Scientist: An exposed phenylalanine sits near a cluster of histidines on our target, a CHRD domain-containing protein from Nitrosomonas.

The target's sequence is: MKTAMTVSYLLVLLLLAGSAYSDDTLDFSAKLTGDQEVPPVVNQIRAKAHFEVNKDRTKMDYELKARNDKDPVGLLGQAGAHIHCGRVGQNGPVVAFLAGVINGGVDGKVEIKATLTDANIVENTCAESIQQDINTLKELVDAMLAGNIYVNLHSNNHPGGEVRGHIQSDD

The starting 64-residue minibinder is: MTEAVAKAVKAFSKQAKDIKTEEEFKAFIEEKVEYLKGRLTPEDVELVARMLRTLKYWKFVGQQ

Folding the sequences together gives this model.
Amino acid sequence: MKTAMTVSYLLVLLLLAGSAYSDDTLDFSAKLTGDQEVPPVVNQIRAKAHFEVNKDRTKMDYELKARNDKDPVGLLGQAGAHIHCGRVGQNGPVVAFLAGVINGGVDGKVEIKATLTDANIVENTCAESIQQDINTLKELVDAMLAGNIYVNLHSNNHPGGEVRGHIQSDD
Amino acid sequence: MTEAVAKAVKAFSKQAKDIKTEEEFKAFIEEKVEYLKGRLTPEDVELVARMLRTLKYWKFVGQQ
């Protein structure tokens, strides 16, 4: 009787503890390289993005870091940095802006931190490109979980994209 | 980016959905920039203009 009660109590605690320890926020990252561009871009530039989505999926905080110590490419010149919908090997439309154009571009270190909400989701054709509607941050997060969202940094040398990486869950 | 800029770009991106040529989109941008003068700061008007030009690029040149 005591042993059976202890097992039942432990199972209930594990289920409750599991529910209490459910991740209320979501974390994502992307490693951006030129070889992930379509078509590939040869460069030595590396960039990383980190995203943290709140429990209600109403806010996504992000940090974008890049370093270019080699030949100047003018990072964030022409088109800045964006989130796009697209599968690996596929180019797709802009979903949201991460950084605007910096006139003349930037070389060396780049670091940008900001927050996205529903207001940042622009009109797009993701329903056609990835068969997912993206009109809200929550829908963007669903597409990120599905592996259908990438980050793209643009440059003066490559206005179509200098480095890109797919957004992946950190779990 | 301010809330006003984000709202403007989102609304204008929706209004531009069915524009078929780069020339029409350029004219649309000029119209919206003129409308925003006196309603947003000059800095915010310029930011909206830059973001709309990016959307034009991806729609007509940046084919994905």

How do they meet?

Colleague: Binder helix 3 lies across that phenylalanine, target F97, and reaches the histidines, while helix 1 follows the target's D118 to E123. All structures and binding effects here are computed and would need confirming by experiment.

Scientist: Is the binder mutant M1->I/K17->T/R50->L/W58->Y predicted to improve on the start?

Colleague: No, it is a step backward. T17 loses the salt bridge to target E123, and Y58 keeps target H84 and V94 but misses H154 and G160. New packing from binder I1 and L50 apparently cannot compensate.

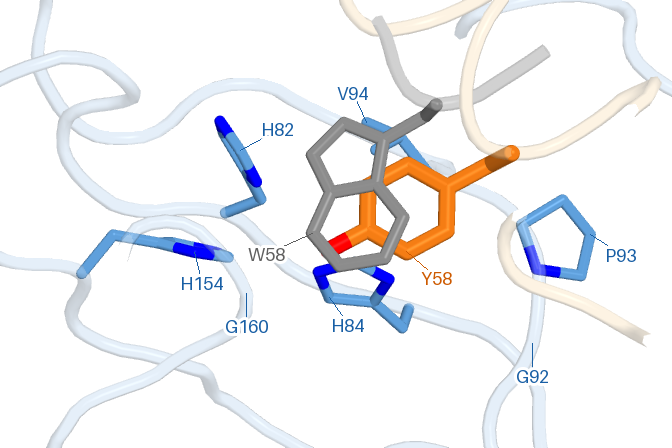
W58->Y, with the old side chain gray, the new one orange, and target residues including H84, V94 and H154 blue. In every panel, a dashed line is a polar contact in that particular model; the text goes by what most predictions agree on, which may be fewer bonds.

Scientist: Would one expect V9->M/S13->F/W58->Q/Q64->L to bind less well than the start?

Colleague: Yes, much weaker binding is expected, and no reliable pose emerges. Glutamine removes the ring resting against target H84 and H154, and phenylalanine lacks serine's hydroxyl beside the target's E123 backbone. Either could matter.

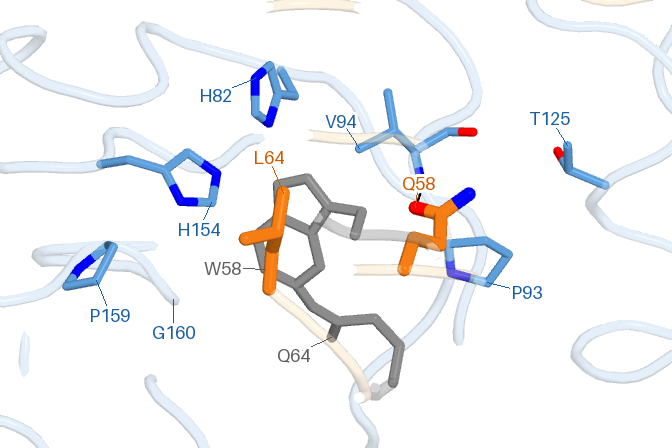
W58->Q/Q64->L, with target H82, V94 and H154.

Scientist: Does K10->H/W58->F gain affinity?

Colleague: Yes, predicted affinity improves greatly, making this the best design so far. F58 keeps the tryptophan's partners and adds target H82. H10 retains target A119 and the hydrogen bond to I121's backbone, though not the one to D118. Binder S13 and L55 also settle against target V122. A snugger fit may explain the gain, but neither mutation can take sole credit.

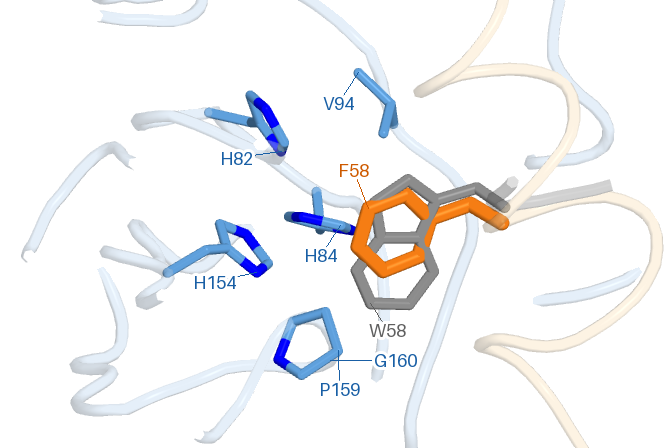
W58->F, with target H82, H84, V94 and H154.

Scientist: Is adding R50->E/T54->S going to make binding worse?

Colleague: Yes, far worse in the prediction. The binder shifts, with E50 lying against target V94 where arginine met V101. S54 gains hydrogen bonds to target H82 and the A79 backbone, so the contacts alone do not explain the loss.

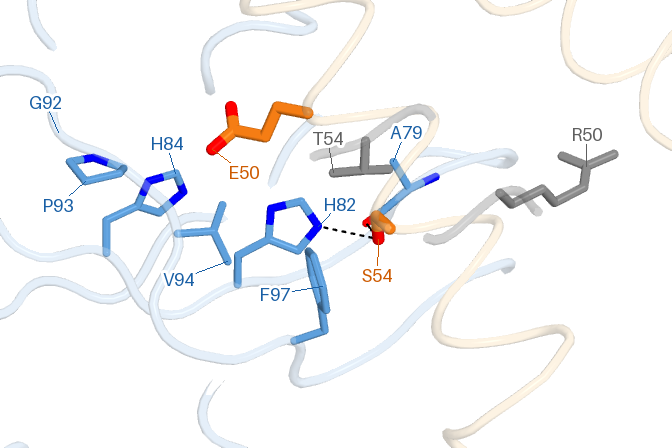
R50->E/T54->S, with target A79, H82, V94 and F97.

Scientist: Is H10->L/A11->E/S13->A/D44->K predicted to beat the best design so far?

Colleague: No, it falls far behind, with no dependable placement. Binder positions 11 and 44 have no stable contact to lose, so the likelier cause is removing the polar side chains that face the target backbone at I121 and E123.

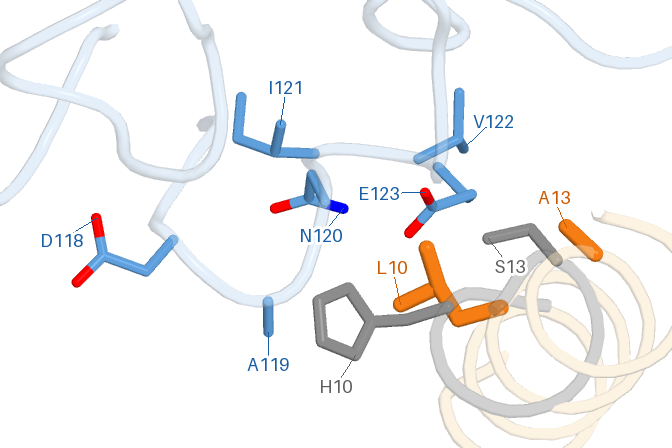
H10->L/S13->A, with target A119, I121 and E123.

Scientist: Is M1->L/H10->Y/S13->H/T54->Y expected to bind less well?

Colleague: Yes, much weaker binding is predicted. Y54 spreads from target F97 onto neighbors including H82 and H154, but Y10 loses the hydrogen bond to target I121, and binder K17 stops packing against E123. Extra bulk on helix 3 may come at helix 1's expense.

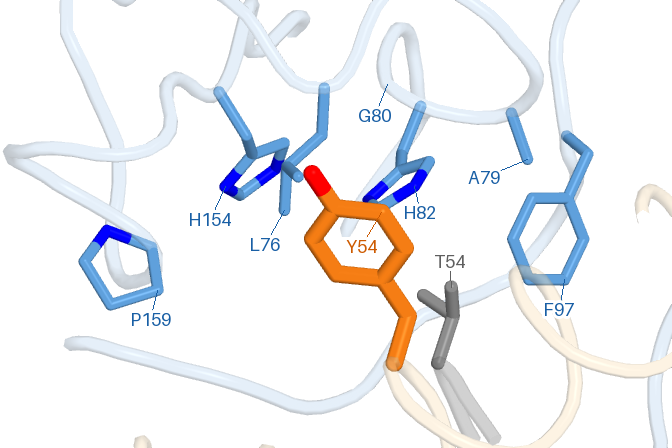
T54->Y, with target A79, H82, F97 and H154.

Scientist: Does T41->S/L47->E/R50->E/M51->L raise affinity?

Colleague: No, it reduces predicted affinity. L51 still covers target F97, and position 41 stays out of contact. However, E50 only grazes target V101, and E47 loses leucine's light touch there. Carboxylates probably suit that nonpolar spot poorly.

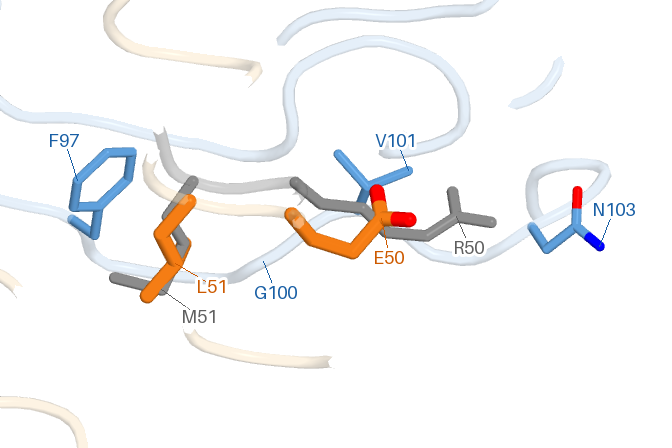
R50->E/M51->L, with target F97 and V101.

Scientist: Is T54->H/Y57->S going to bind worse?

Colleague: Yes, it is computed to be far worse, and its position is uncertain. Serine removes the ring lying on target P159, while histidine may fit poorly where threonine meets target F97.

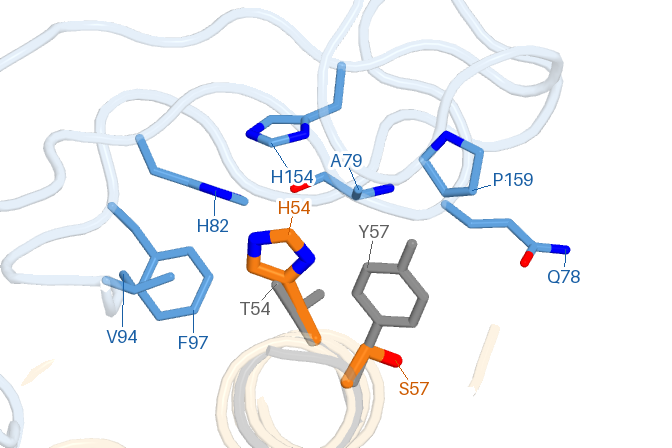
T54->H/Y57->S laid onto the earlier design's pose, with target H82, F97 and P159.

Scientist: Is A6->Y/S13->Y/L55->M/F58->Y a predicted improvement?

Colleague: No, it is a large step backward, without a trustworthy pose. The helix 1 tyrosines may crowd target A119 and E123, and Y58 brings a hydroxyl that may lack a partner among the target's histidines.

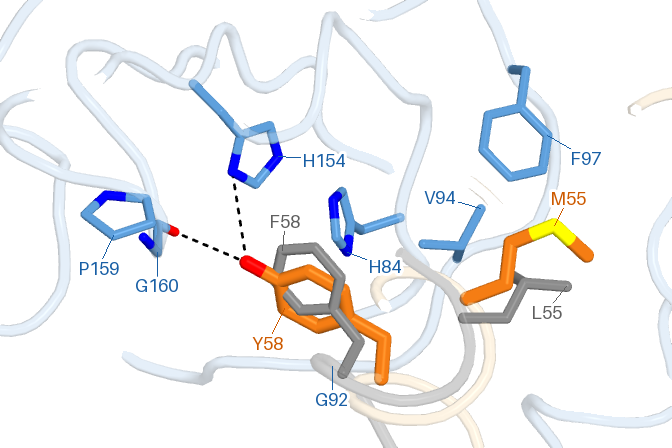
L55->M/F58->Y, with target H84, V94, F97 and H154.

Scientist: Would one expect H10->K/S13->A/M51->L/T54->I to bind less well?

Colleague: Yes, far weaker binding is expected, with no convincing arrangement. Binder K10 and L51 each allow a pose in other designs, so suspicion falls on losing the serine hydroxyl near target E123 or enlarging the threonine against target F97.

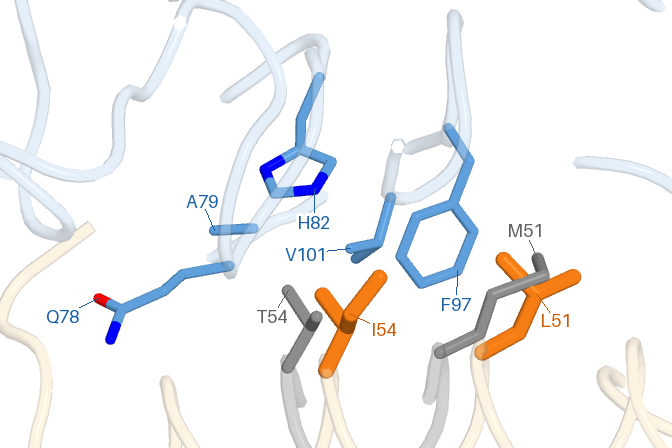
M51->L/T54->I, with target A79, H82 and F97.

Scientist: Does M1->W/K14->Y/K17->N/F58->D increase affinity?

Colleague: No, modelled affinity drops sharply, and the pose is unresolved. N17 lacks the charge for a salt bridge to target E123. D58 puts a small, charged group where a ring covers target V94 and the histidines, and burying it is probably costly.

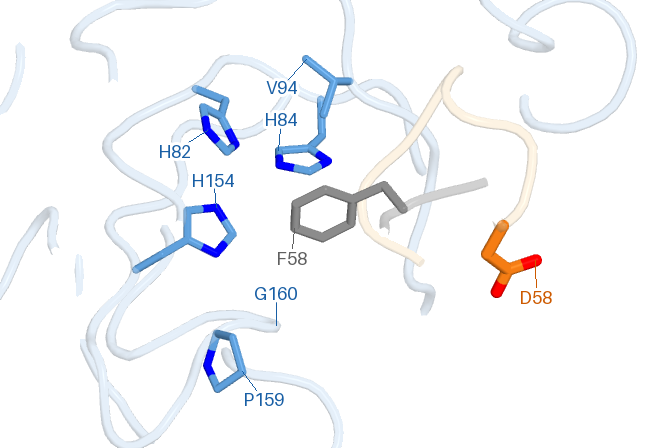
F58->D laid onto the earlier design's pose, with target H82, H84, V94 and H154.

Scientist: Is R50->E/F58->W/G62->I/Q63->L going to bind worse?

Colleague: No, it is predicted to bind better and becomes the best design so far, with H10 retained. I62 reaches target N91, where glycine has no lasting contact, and L63 keeps glutamine's place on target G92 and P93. W58 trades target H82 for G92, while E50 leaves target V101 and hydrogen-bonds to the Q78 backbone. Fuller nonpolar coverage of the N91 to P93 loop plausibly helps, though the mutations cannot be separated.

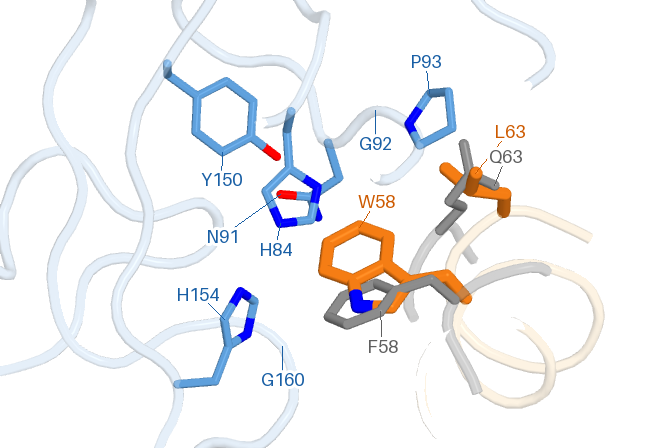
F58->W/Q63->L, with target H84, N91, G92 and P93.

Scientist: Is V9->I/K14->G/L55->V/W58->V predicted to improve on that?

Colleague: No, it is much worse and cannot be placed reliably. Valine is hydrophobic but probably too short to replace L55 against target V94, F97 and V122, or W58 against the histidines. Glycine may also loosen helix 1.

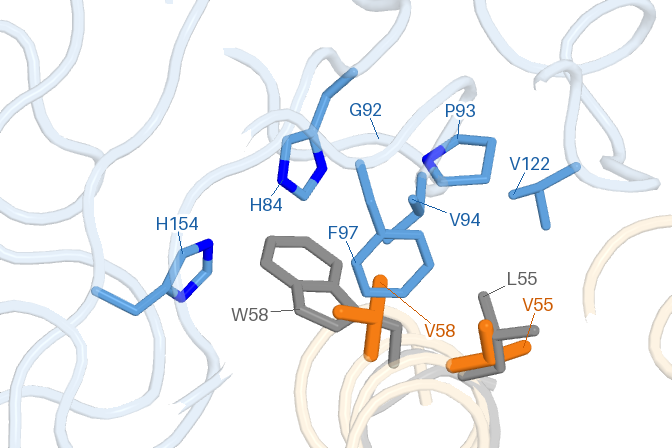
L55->V/W58->V, with target H84, V94, F97 and V122.

Scientist: Would S13->D/E50->P be expected to bind less well?

Colleague: Yes, far weaker binding is predicted, with no clear pose. D13 would bring a negative charge beside target E123. Proline cannot donate a hydrogen bond and may distort helix 3 where it meets target Q78.

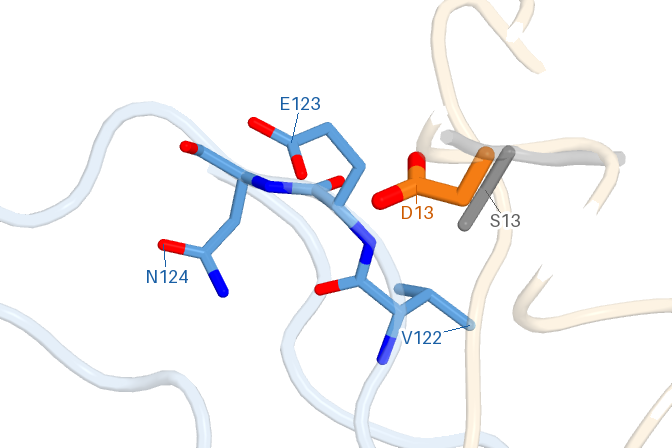
S13->D laid onto the earlier design's pose, with target V122, E123 and N124.

Scientist: Does S13->F/E43->N/T54->W/L63->H gain affinity?

Colleague: No, predicted affinity falls steeply, leaving the placement in doubt. Large rings replace small side chains against target E123 and F97, so crowding is a reasonable guess.

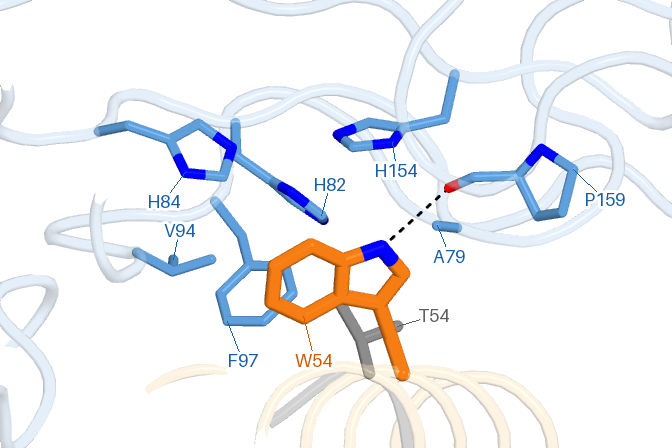
T54->W, with target A79, H82 and F97.

Scientist: Is M51->N/T54->H/W58->F/I62->G going to bind worse?

Colleague: Yes, much worse as modelled. The binder moves, and although H54 hydrogen-bonds to target H82 and the A79 backbone, binder positions 51, 58 and 62 all disengage. The new polar contacts seem a poor exchange for that packing.

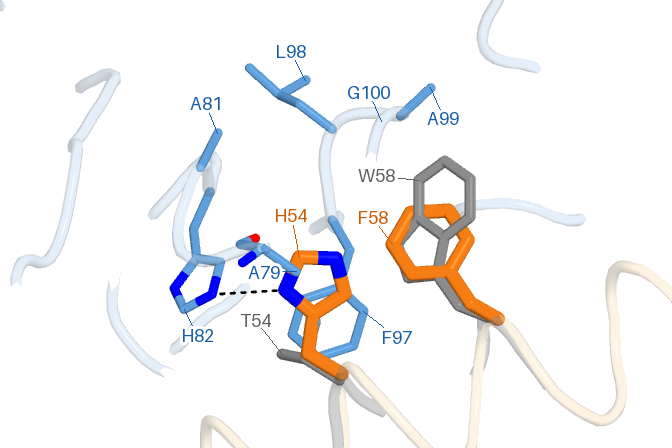
T54->H/W58->F, with the old binder laid onto the new pose beside target A79, H82 and F97.

Scientist: Is H10->Y/M51->V predicted to be an improvement?

Colleague: No, it is a large setback. Y10 stays against target A119 but loses the hydrogen bond to I121, and the shorter V51 keeps target F97 but no longer reaches A79. Both losses may contribute.

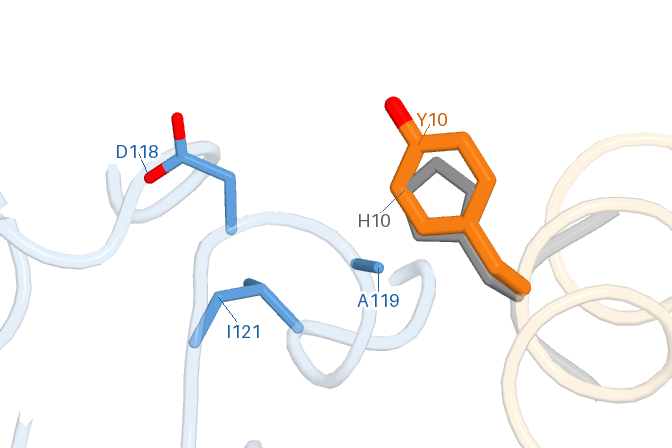
H10->Y, with target D118, A119 and I121.

Scientist: Which design comes out best overall?

Colleague: The one carrying K10->H/R50->E/G62->I/Q63->L, with W58 as at the start. It is predicted to bind far better than the starting design, through a confidently modelled interface.

Its sequence is: MTEAVAKAVHAFSKQAKDIKTEEEFKAFIEEKVEYLKGRLTPEDVELVAEMLRTLKYWKFVILQ

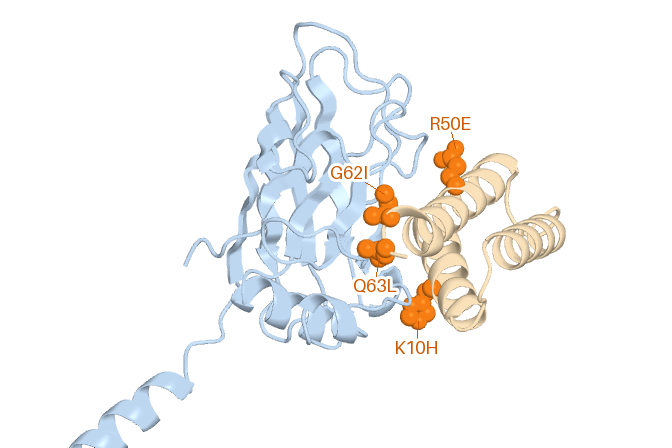
The whole final complex, with the target pale blue, the binder pale orange, and side chains that differ from the start as orange spheres.

Scientist: What does this target want from a binder?

Colleague: Every mutant combines mutations, so preferences at single positions are inferences. On binder helix 1, the predictions favor polar recognition: H10 and a small S13 hydrogen-bonding to the target backbone at I121 and E123, and a positive K17 pairing with E123's side chain.

On helix 3, they favor hydrophobic packing of the appropriate size. Binder M51, a compact T54 and L55 surround target F97, Y57 rests on target P159, and tryptophan or phenylalanine at binder position 58 covers target H84, V94 and H154. Nonpolar I62 and L63 extend the binder over the target's N91 to P93 loop. Binder E50 appears in both improved and weakened mutants, so its value is uncertain.

The predictions argue against small or charged residues at binder position 58, proline within helix 3, and replacing S13 or T54, since every mutant that changes either fares far worse, even when it adds contacts.